User: Which surface does this nanobody cover on the anti-sigma factor antagonist from Nocardioides?

Target: MSVDAEQGSASEPQFAVTVDDRGDVAVVQMSGELDVYTAPALRETLTEQISGSANRVVVDLTGLSFMDSTGLGVLLGTRKAAVAVSKSLAVVSVEGPVMRLISITGLEHVLQVFATVDEAVKPD

Starting binder: QVQLVESGGGLVQAGGSLRLSCAASGFDFSTSVMAWYRQAPGKEREWVAAIIGDLDLTKYADSVKGRFTISRDNAKNTVYLQMNSLKPEDTAVYYCYVFHRGFYWGQGTQVTVSA

Modelled complex:
């Protein structure tokens, strides 16, 4: 057994996005790593939800193991698109590296960030 | 391996200007998030400004907006903080803080603004 051969491939989680359609609210949940390679899939899903029937889209980041600025770009672009059609975007994030990235960028003051999905789905 | 070196601090009179630099090595800056924090005597470290390299986006704390400008030079792997119209309240140790797969602090550079 080669020691080096197992490190990357055995531990790499698959990026996944799921949508919980609650009518007026769509809750988009994800797992894995959000980066340049996976951001297009998230952008497509969020665009579909903004174009759909929900007036509020909740993006639950708590399942991510990693996020970089590419992921932040998707969130900001989605928020802009939502506002343009009188819809809202809320983000769920907990203490950890993803929340630290949001804080270092100063975007905590731009994105509506909640600690739980239950809080985020409530009307503004 | 990852190394951040701040420079450009010093003593300046109120109303003056300084430019801080943070030079980095050990990683590709193009996808990094870079920020300046500061810590005044007896206070907690506070966020000042950030630049998100691949989004061409800058953000500022309200207390410095209009007076400070964050910028970067990718060829030199360096982020800058241009500080204009300095006030005694800006007196602090200024720290570079960088995200690239992990989080890294610089050692800090002292800025002192005299009345």
């Amino acid at each position: 057994m080669s020691v080096d051969a197992e490190q990357g491939s055995a531990s790499e989680p698959q990026f996944a996005v799921t949508v919980d359609d609650r009518g007026d609210v769509a809750v988009v949940q994800m797992s894995g790593e959000l980066d340049v390679y996976t951001a297009p899939a998230l952008r497509e899903t969020l665009t579909e939800q903004i174009s759909g029937s929900a007036n509020r889209v909740v993006v639950d980041l708590t399942g991510l193991s990693f996020m970089d600025s590419t992921g932040l770009g998707v969130l900001l672009g989605t928020r802009k698109a939502a506002v343009a059609v009188s819809k809202s975007l809320a983000v769920v994030s907990v203490e950890g590296p993803v929340m630290r990235l949001i804080s270092i960028t100063g975007l905590e003051h731009v994105l509506q960030v909640f600690a739980t999905v239950d809080e985020a789905v409530k009307p503004d | 391996q990852v190394q951040l070196v701040e420079s450009g601090g010093g003593l300046v009179q109120a109303g003056g200007s300084l430019r801080l630099s943070c030079a980095a090595s050990g990683f590709d800056f193009s996808t990094s998030v870079m920020a300046w924090y500061r810590q005044a005597p007896g206070k907690e470290r506070e966020w000042v400004a950030a630049i998100i390299g691949d989004l061409d986006l800058t953000k500022y704390a309200d207390s410095v907006k209009g007076r400070f400008t964050i910028s970067r030079d990718n060829a030199k792997n360096t982020v800058y903080l241009q500080m204009n119209s300095l006030k005694p309240e800006d007196t602090a140790v200024y720290y570079c803080y960088v995200f690239h797969r992990g989080f890294y602090w610089g050692q800090g550079t002292q800025v002192t603004v005299s009345a």

Expert: It covers a largely hydrophobic helical patch around target L101, I104, T105 and L107, and the adjoining stretch from F66 to G73. Numbering is sequential along each chain, not by an antibody scheme. All structures and outcomes here are computed, with nothing measured in a lab.

User: Binder D54 hydrogen-bonds to target S69, K59 touches L107, and F99 touches F66, D68 and L101. Does mutating D to T at position 54, K to F at 59 and F to Y at 99 weaken or strengthen the association?

Expert: It is predicted to weaken it greatly. T54 only grazes target S69, F59 adds L76, and Y99 keeps just L101. Binder W47 also loses its hydrogen bond to the target I104 backbone, suggesting a shifted fit.

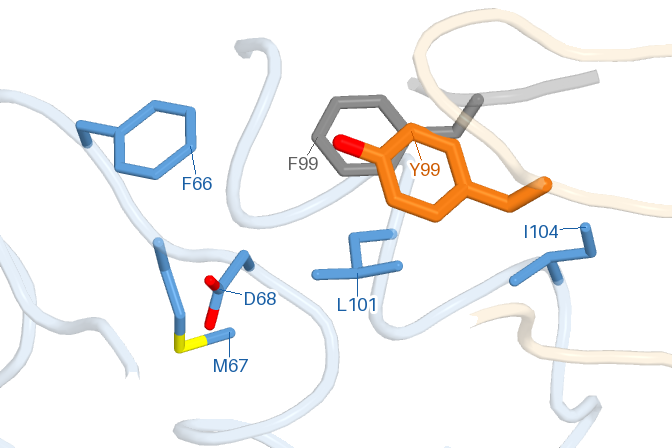
F to Y at position 99, with the old side chain gray, the new orange, and target F66, D68 and L101 blue. These views use one predicted model apiece and draw its polar contacts as dashes; the discussion ignores those that don't recur across predictions.

User: Binder V33 touches target L101, I104 and T105; I52 touches T105 and L107. Would V to W at position 33 and I to W at 52 make a stronger or weaker candidate?

Expert: Much weaker, the prediction suggests. No reliable pose emerges, perhaps because two tryptophans overfill the space.

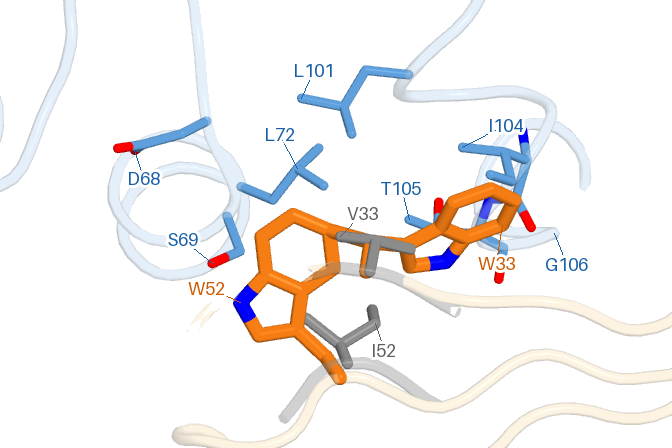
Tryptophans at 33 and 52, overlaid on the earlier pose near target L101, I104 and T105.

User: Binder A50, like V33, touches target T105. How do V to G at position 33 and A to H at 50 alter the interaction?

Expert: The predicted interaction is sharply diminished, with no dependable pose. Glycine may leave a cavity while histidine crowds its neighbours.

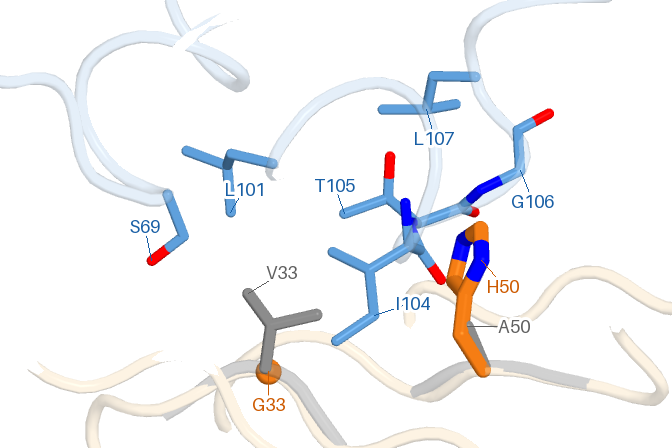
Glycine at 33 and histidine at 50, overlaid on the earlier pose near target I104 and T105.

User: Evaluate I to N at position 52 and F to E at 99, replacing side chains against target T105 and L101 respectively.

Expert: The design probably falls far below the running best, and cannot be placed confidently. Polar replacements likely suit this hydrophobic patch poorly.

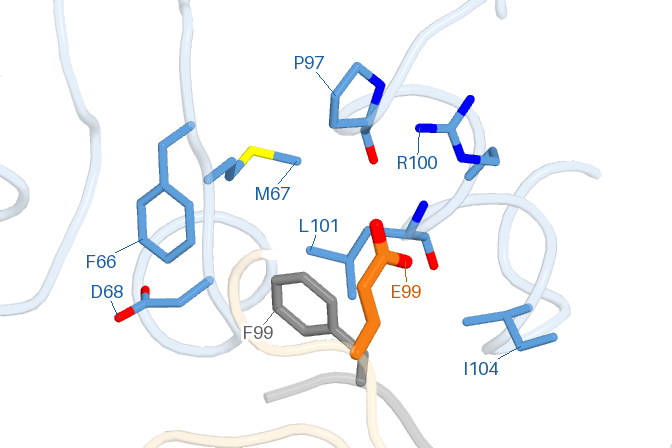
F to E at position 99, near target F66, D68 and L101.

User: Binder D54 bonds to target S69, and R101 touches F66. Is binding lower or higher after D to L at position 54 and R to G at 101?

Expert: Essentially the same, as modelled, so the start stays the running best. L54 brushes target S69 and T70, and G101 makes no lasting contact. Neither original contact seems essential.

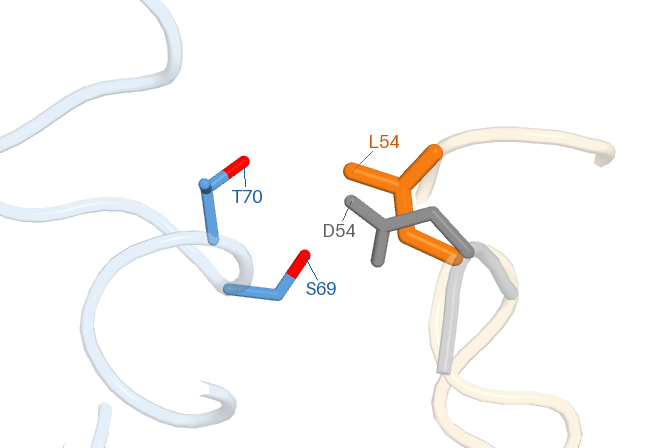
D to L at position 54, beside target S69 and T70.

User: Does D to L at position 54, beside target S69, with F to Q at 99, against F66, D68 and L101, weaken or strengthen the association?

Expert: It weakens it in the prediction. L54 meets target T70; Q99 keeps L101 and hydrogen-bonds to the M67 backbone, which probably cannot replace the ring's packing.

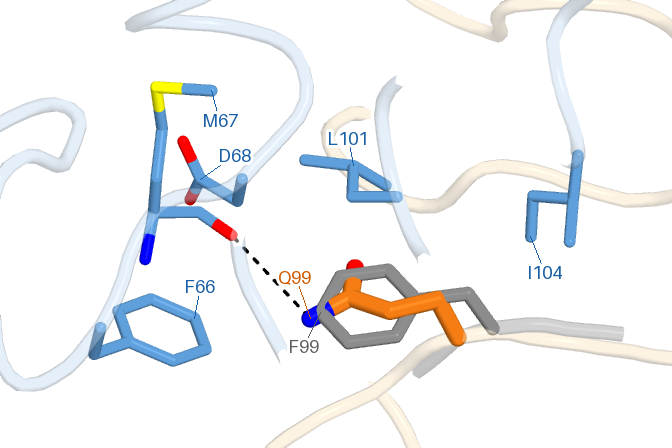
F to Q at position 99, near target F66, M67 and L101.

User: Binder R101 touches target F66, and F103 covers P97, R100 and L101. Would R to K at position 101 and F to Y at 103 make a stronger or weaker candidate?

Expert: Far weaker, by prediction, with no trustworthy pose. Since an earlier design tolerates losing R101, the added hydroxyl is the likelier cause, though it is not isolated.

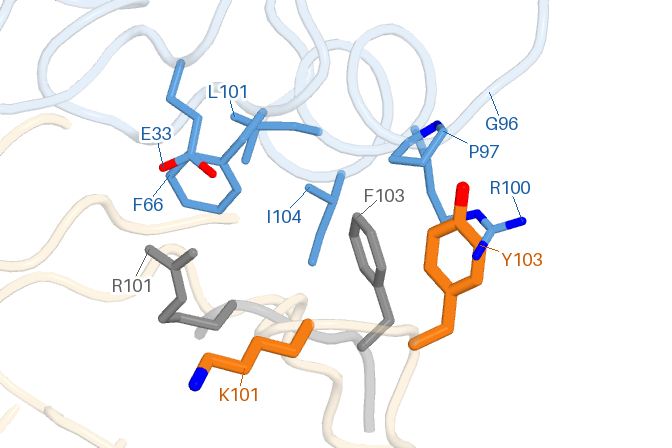
Lysine at 101 and tyrosine at 103, overlaid on the earlier pose near target F66, P97 and R100.

User: Binder D28 and M34 have no consistent target contact. How do D to S at position 28 and M to V at 34 alter the interaction?

Expert: The predicted interaction is enhanced, and both mutations carry forward. Neither new residue engages the target, so contacts do not explain the gain.

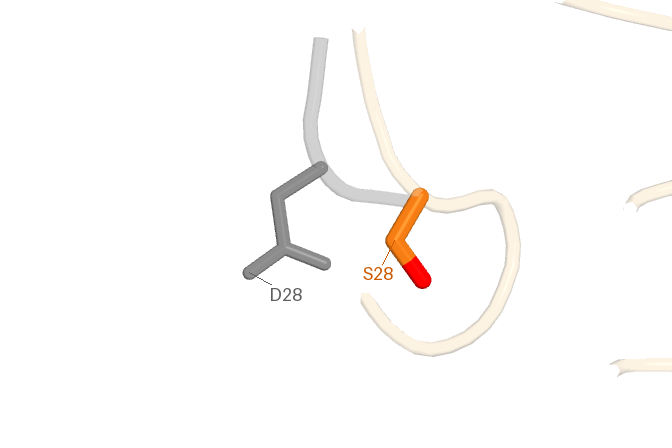
D to S at position 28, with no target residue close enough to draw.

User: Binder G53 has no stable contact, and L57 grazes target L76. Evaluate G to I at position 53 and L to I at 57.

Expert: This design probably outperforms the running best, and replaces it. I53 stays off the target, I57 still grazes L76, and binder V33 regains packing against target L101. The effect may come indirectly through CDR2 shape.

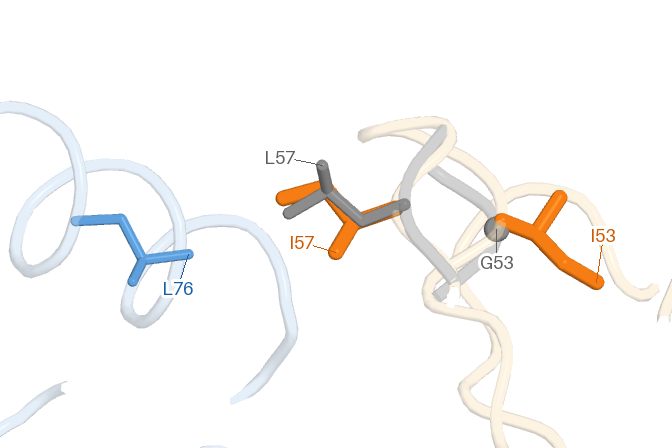
Isoleucines at 53 and 57, with target L76.

User: Binder T31 bonds through its backbone to target S69, and A50 touches T105. Is binding lower or higher after T to S at position 31 and A to L at 50?

Expert: Lower, as computed. S31 keeps the bond and adds target D68, and L50 still meets T105. Binder W47 loses its I104 hydrogen bond and G106 contact, possibly displaced by the leucine.

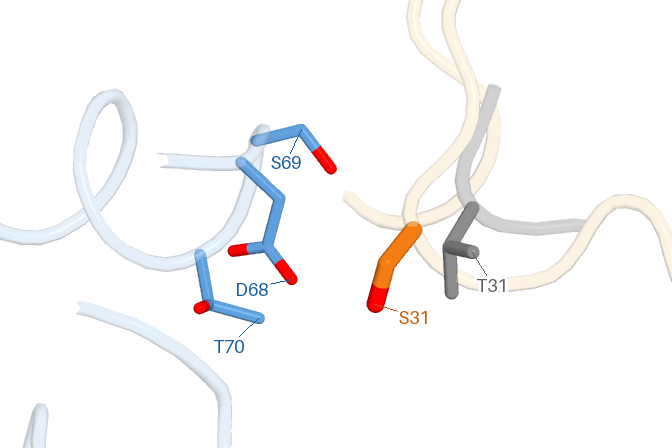
T to S at position 31, beside target D68 and S69.

User: Binder L55 touches target G73, Y97 touches I104, and F103 covers P97, R100 and L101. Do L to Q at position 55, Y to W at 97 and F to K at 103 weaken or strengthen the association?

Expert: They are expected to weaken it severely, leaving the pose uncertain. Putting a charge against hydrophobic residues may contribute.

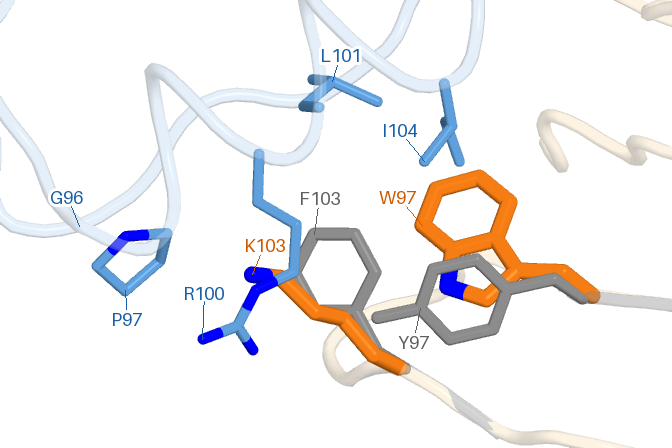
Tryptophan at 97 and lysine at 103, overlaid on the earlier pose near target P97, R100 and I104.

User: Would A to P at position 50, against target T105, and F to W at 103, against P97, R100 and L101, make a stronger or weaker candidate?

Expert: Much weaker, it seems from the prediction. P50 keeps target T105, while W103 trades P97 for I104. Proline may strain its strand, or the larger ring may fit badly.

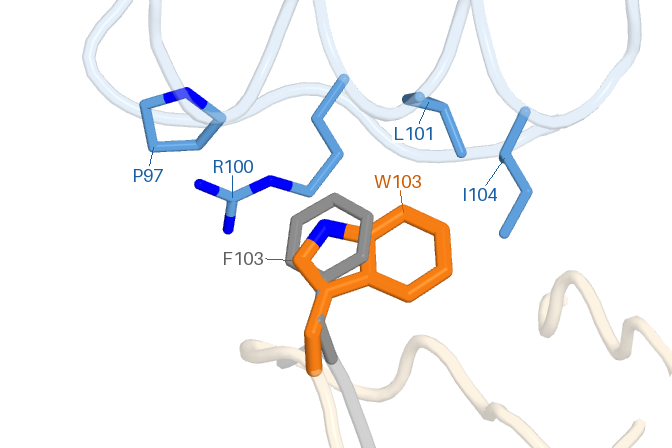
F to W at position 103, near target P97, R100 and I104.

User: Binder A35 and Y97 touch target I104; F99 spans F66, D68 and L101. How do A to Y at position 35, Y to E at 97 and F to V at 99 alter the interaction?

Expert: The modelled interaction is greatly diminished, without a convincing pose. Together they probably disrupt the pocket receiving target L101 and I104.

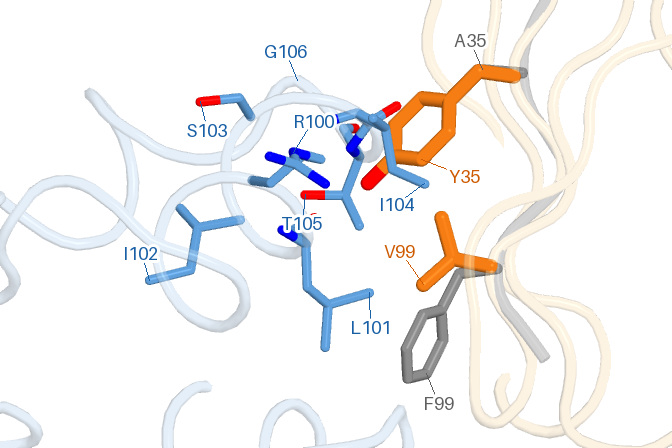
Tyrosine at 35 and valine at 99, overlaid on the earlier pose near target L101 and I104.

User: Binder F29 and S32 lack persistent contacts, while D54 bonds to target S69. Evaluate F to I at position 29, S to A at 32 and D to L at 54.

Expert: The design probably outperforms the running best, and all three carry forward. L54 rests against target S69, A32 brushes it, and I29 stays clear; binder V33 loses target T105. Earlier designs with L54 show no gain, so the CDR1 mutations may matter.

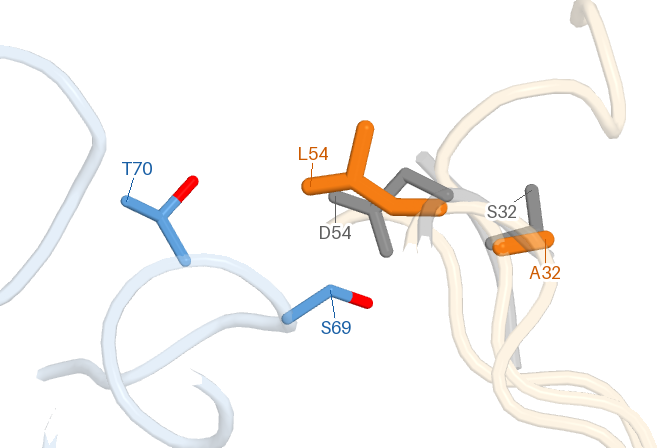
Alanine at 32 and leucine at 54, beside target S69 and T70.

User: Binder V33 and F99 share target L101, and L55 touches G73. Is binding lower or higher after V to G at position 33, L to N at 55 and F to N at 99?

Expert: Predicted binding is far lower, and no pose is reliable. Stripping three hydrophobic contacts likely leaves too little to bury.

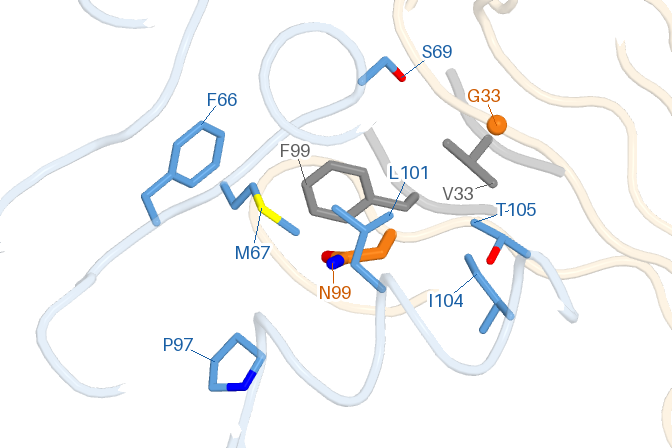
Glycine at 33 and asparagine at 99, overlaid on the earlier pose near target F66, L101 and I104.

User: Binder Y97, F99 and F103 surround target L101 and I104. Do Y to S at position 97, F to N at 99 and F to G at 103 weaken or strengthen the association?

Expert: They weaken the computed association greatly. S97 grazes target I104, N99 meets L101 and I104, and G103 loses contact. A new salt bridge from binder R101 to target E33 apparently cannot replace three rings.

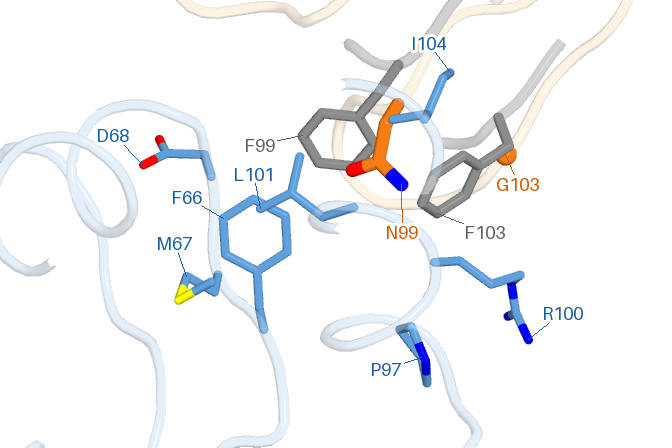
Asparagine at 99 and glycine at 103, near target F66, P97 and L101.

User: Binder V33 touches target L101 and I104, and I52 touches T105. Would V to R at position 33 and I to L at 52 make a stronger or weaker candidate?

Expert: Far weaker, as predicted, with no settled pose. Arginine is probably too long and charged for this hydrophobic spot, though leucine may contribute.

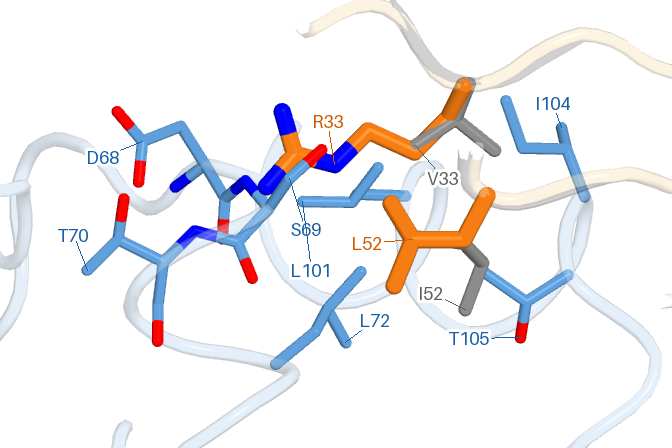
Arginine at 33 and leucine at 52, overlaid on the earlier pose near target L101, I104 and T105.

User: Binder T31 bonds to target S69, I57 grazes L76, and G102 has no regular contact. How do T to G at position 31, I to L at 57 and G to L at 102 alter the interaction?

Expert: They leave the predicted interaction about the same and are not kept. L57 reaches target L107, and L102 stays clear. G31 retains the S69 bond, presumably because it needs only backbone.

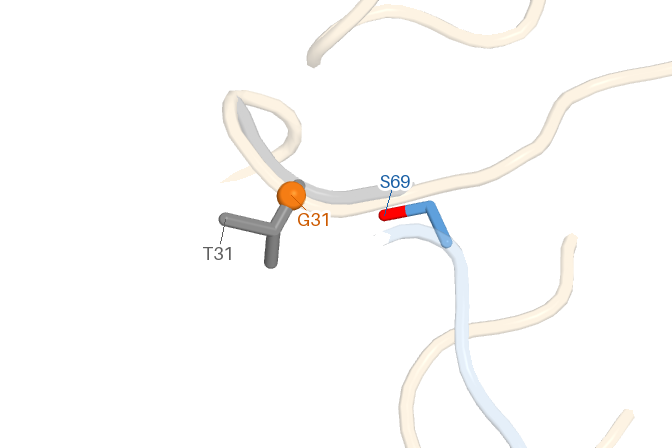
T to G at position 31, beside target S69.

User: Evaluate T to I at position 31, bonded to target S69, I to L at 57, near L76, and F to L at 99, against F66, D68 and L101.

Expert: The design probably underperforms the running best by far. I31 keeps the bond and L57 grazes target L76 and L107, but L99 retains only L101, which binder F103 loses. Leucine likely lacks the ring's reach.

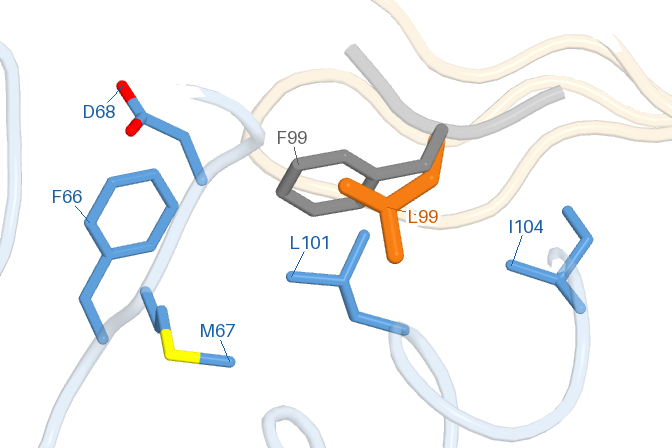
F to L at position 99, near target F66, D68 and L101.

User: Which design is best overall?

Expert: The one carrying S28, I29, A32, V34, I53, L54 and I57, which is predicted to be far better than the start and has a confidently modelled interface.

Final binder: QVQLVESGGGLVQAGGSLRLSCAASGFSISTAVVAWYRQAPGKEREWVAAIIILLDITKYADSVKGRFTISRDNAKNTVYLQMNSLKPEDTAVYYCYVFHRGFYWGQGTQVTVSA

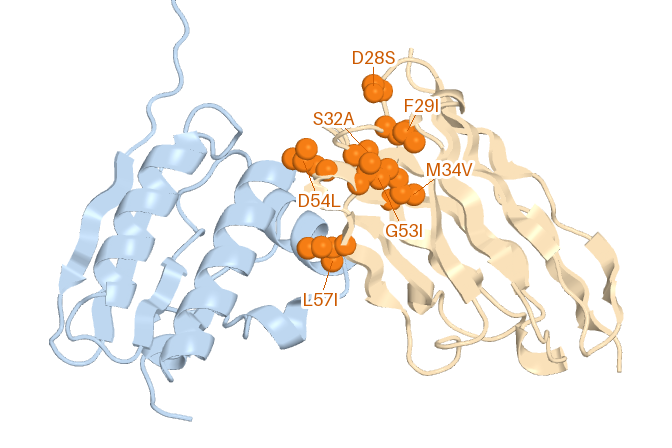
The final complex, with the target pale blue, the binder pale orange and the mutated side chains as orange spheres.

User: What does this target want from a binder?

Expert: The predictions favor phenylalanine at binder 99, spanning target F66, D68 and L101, and at 103, covering P97, R100, L101 and I104. They favor aromatic W47 and Y97 against target I104, with W47 also bonding to its backbone. Compact V33, small A50 and aliphatic I52 complete the fit along that helix, while L55 and K59 meet target G73 and L107.

Near target S69 there is more freedom: binder 31 bonds through its backbone, and 54 accepts aspartate or leucine. The predicted gains come from peripheral CDR1 and CDR2 mutations, always in groups, so none earns sole credit. In the hydrophobic centre, the predictions favor avoiding extra bulk, charge, polar replacements and the loss of rings.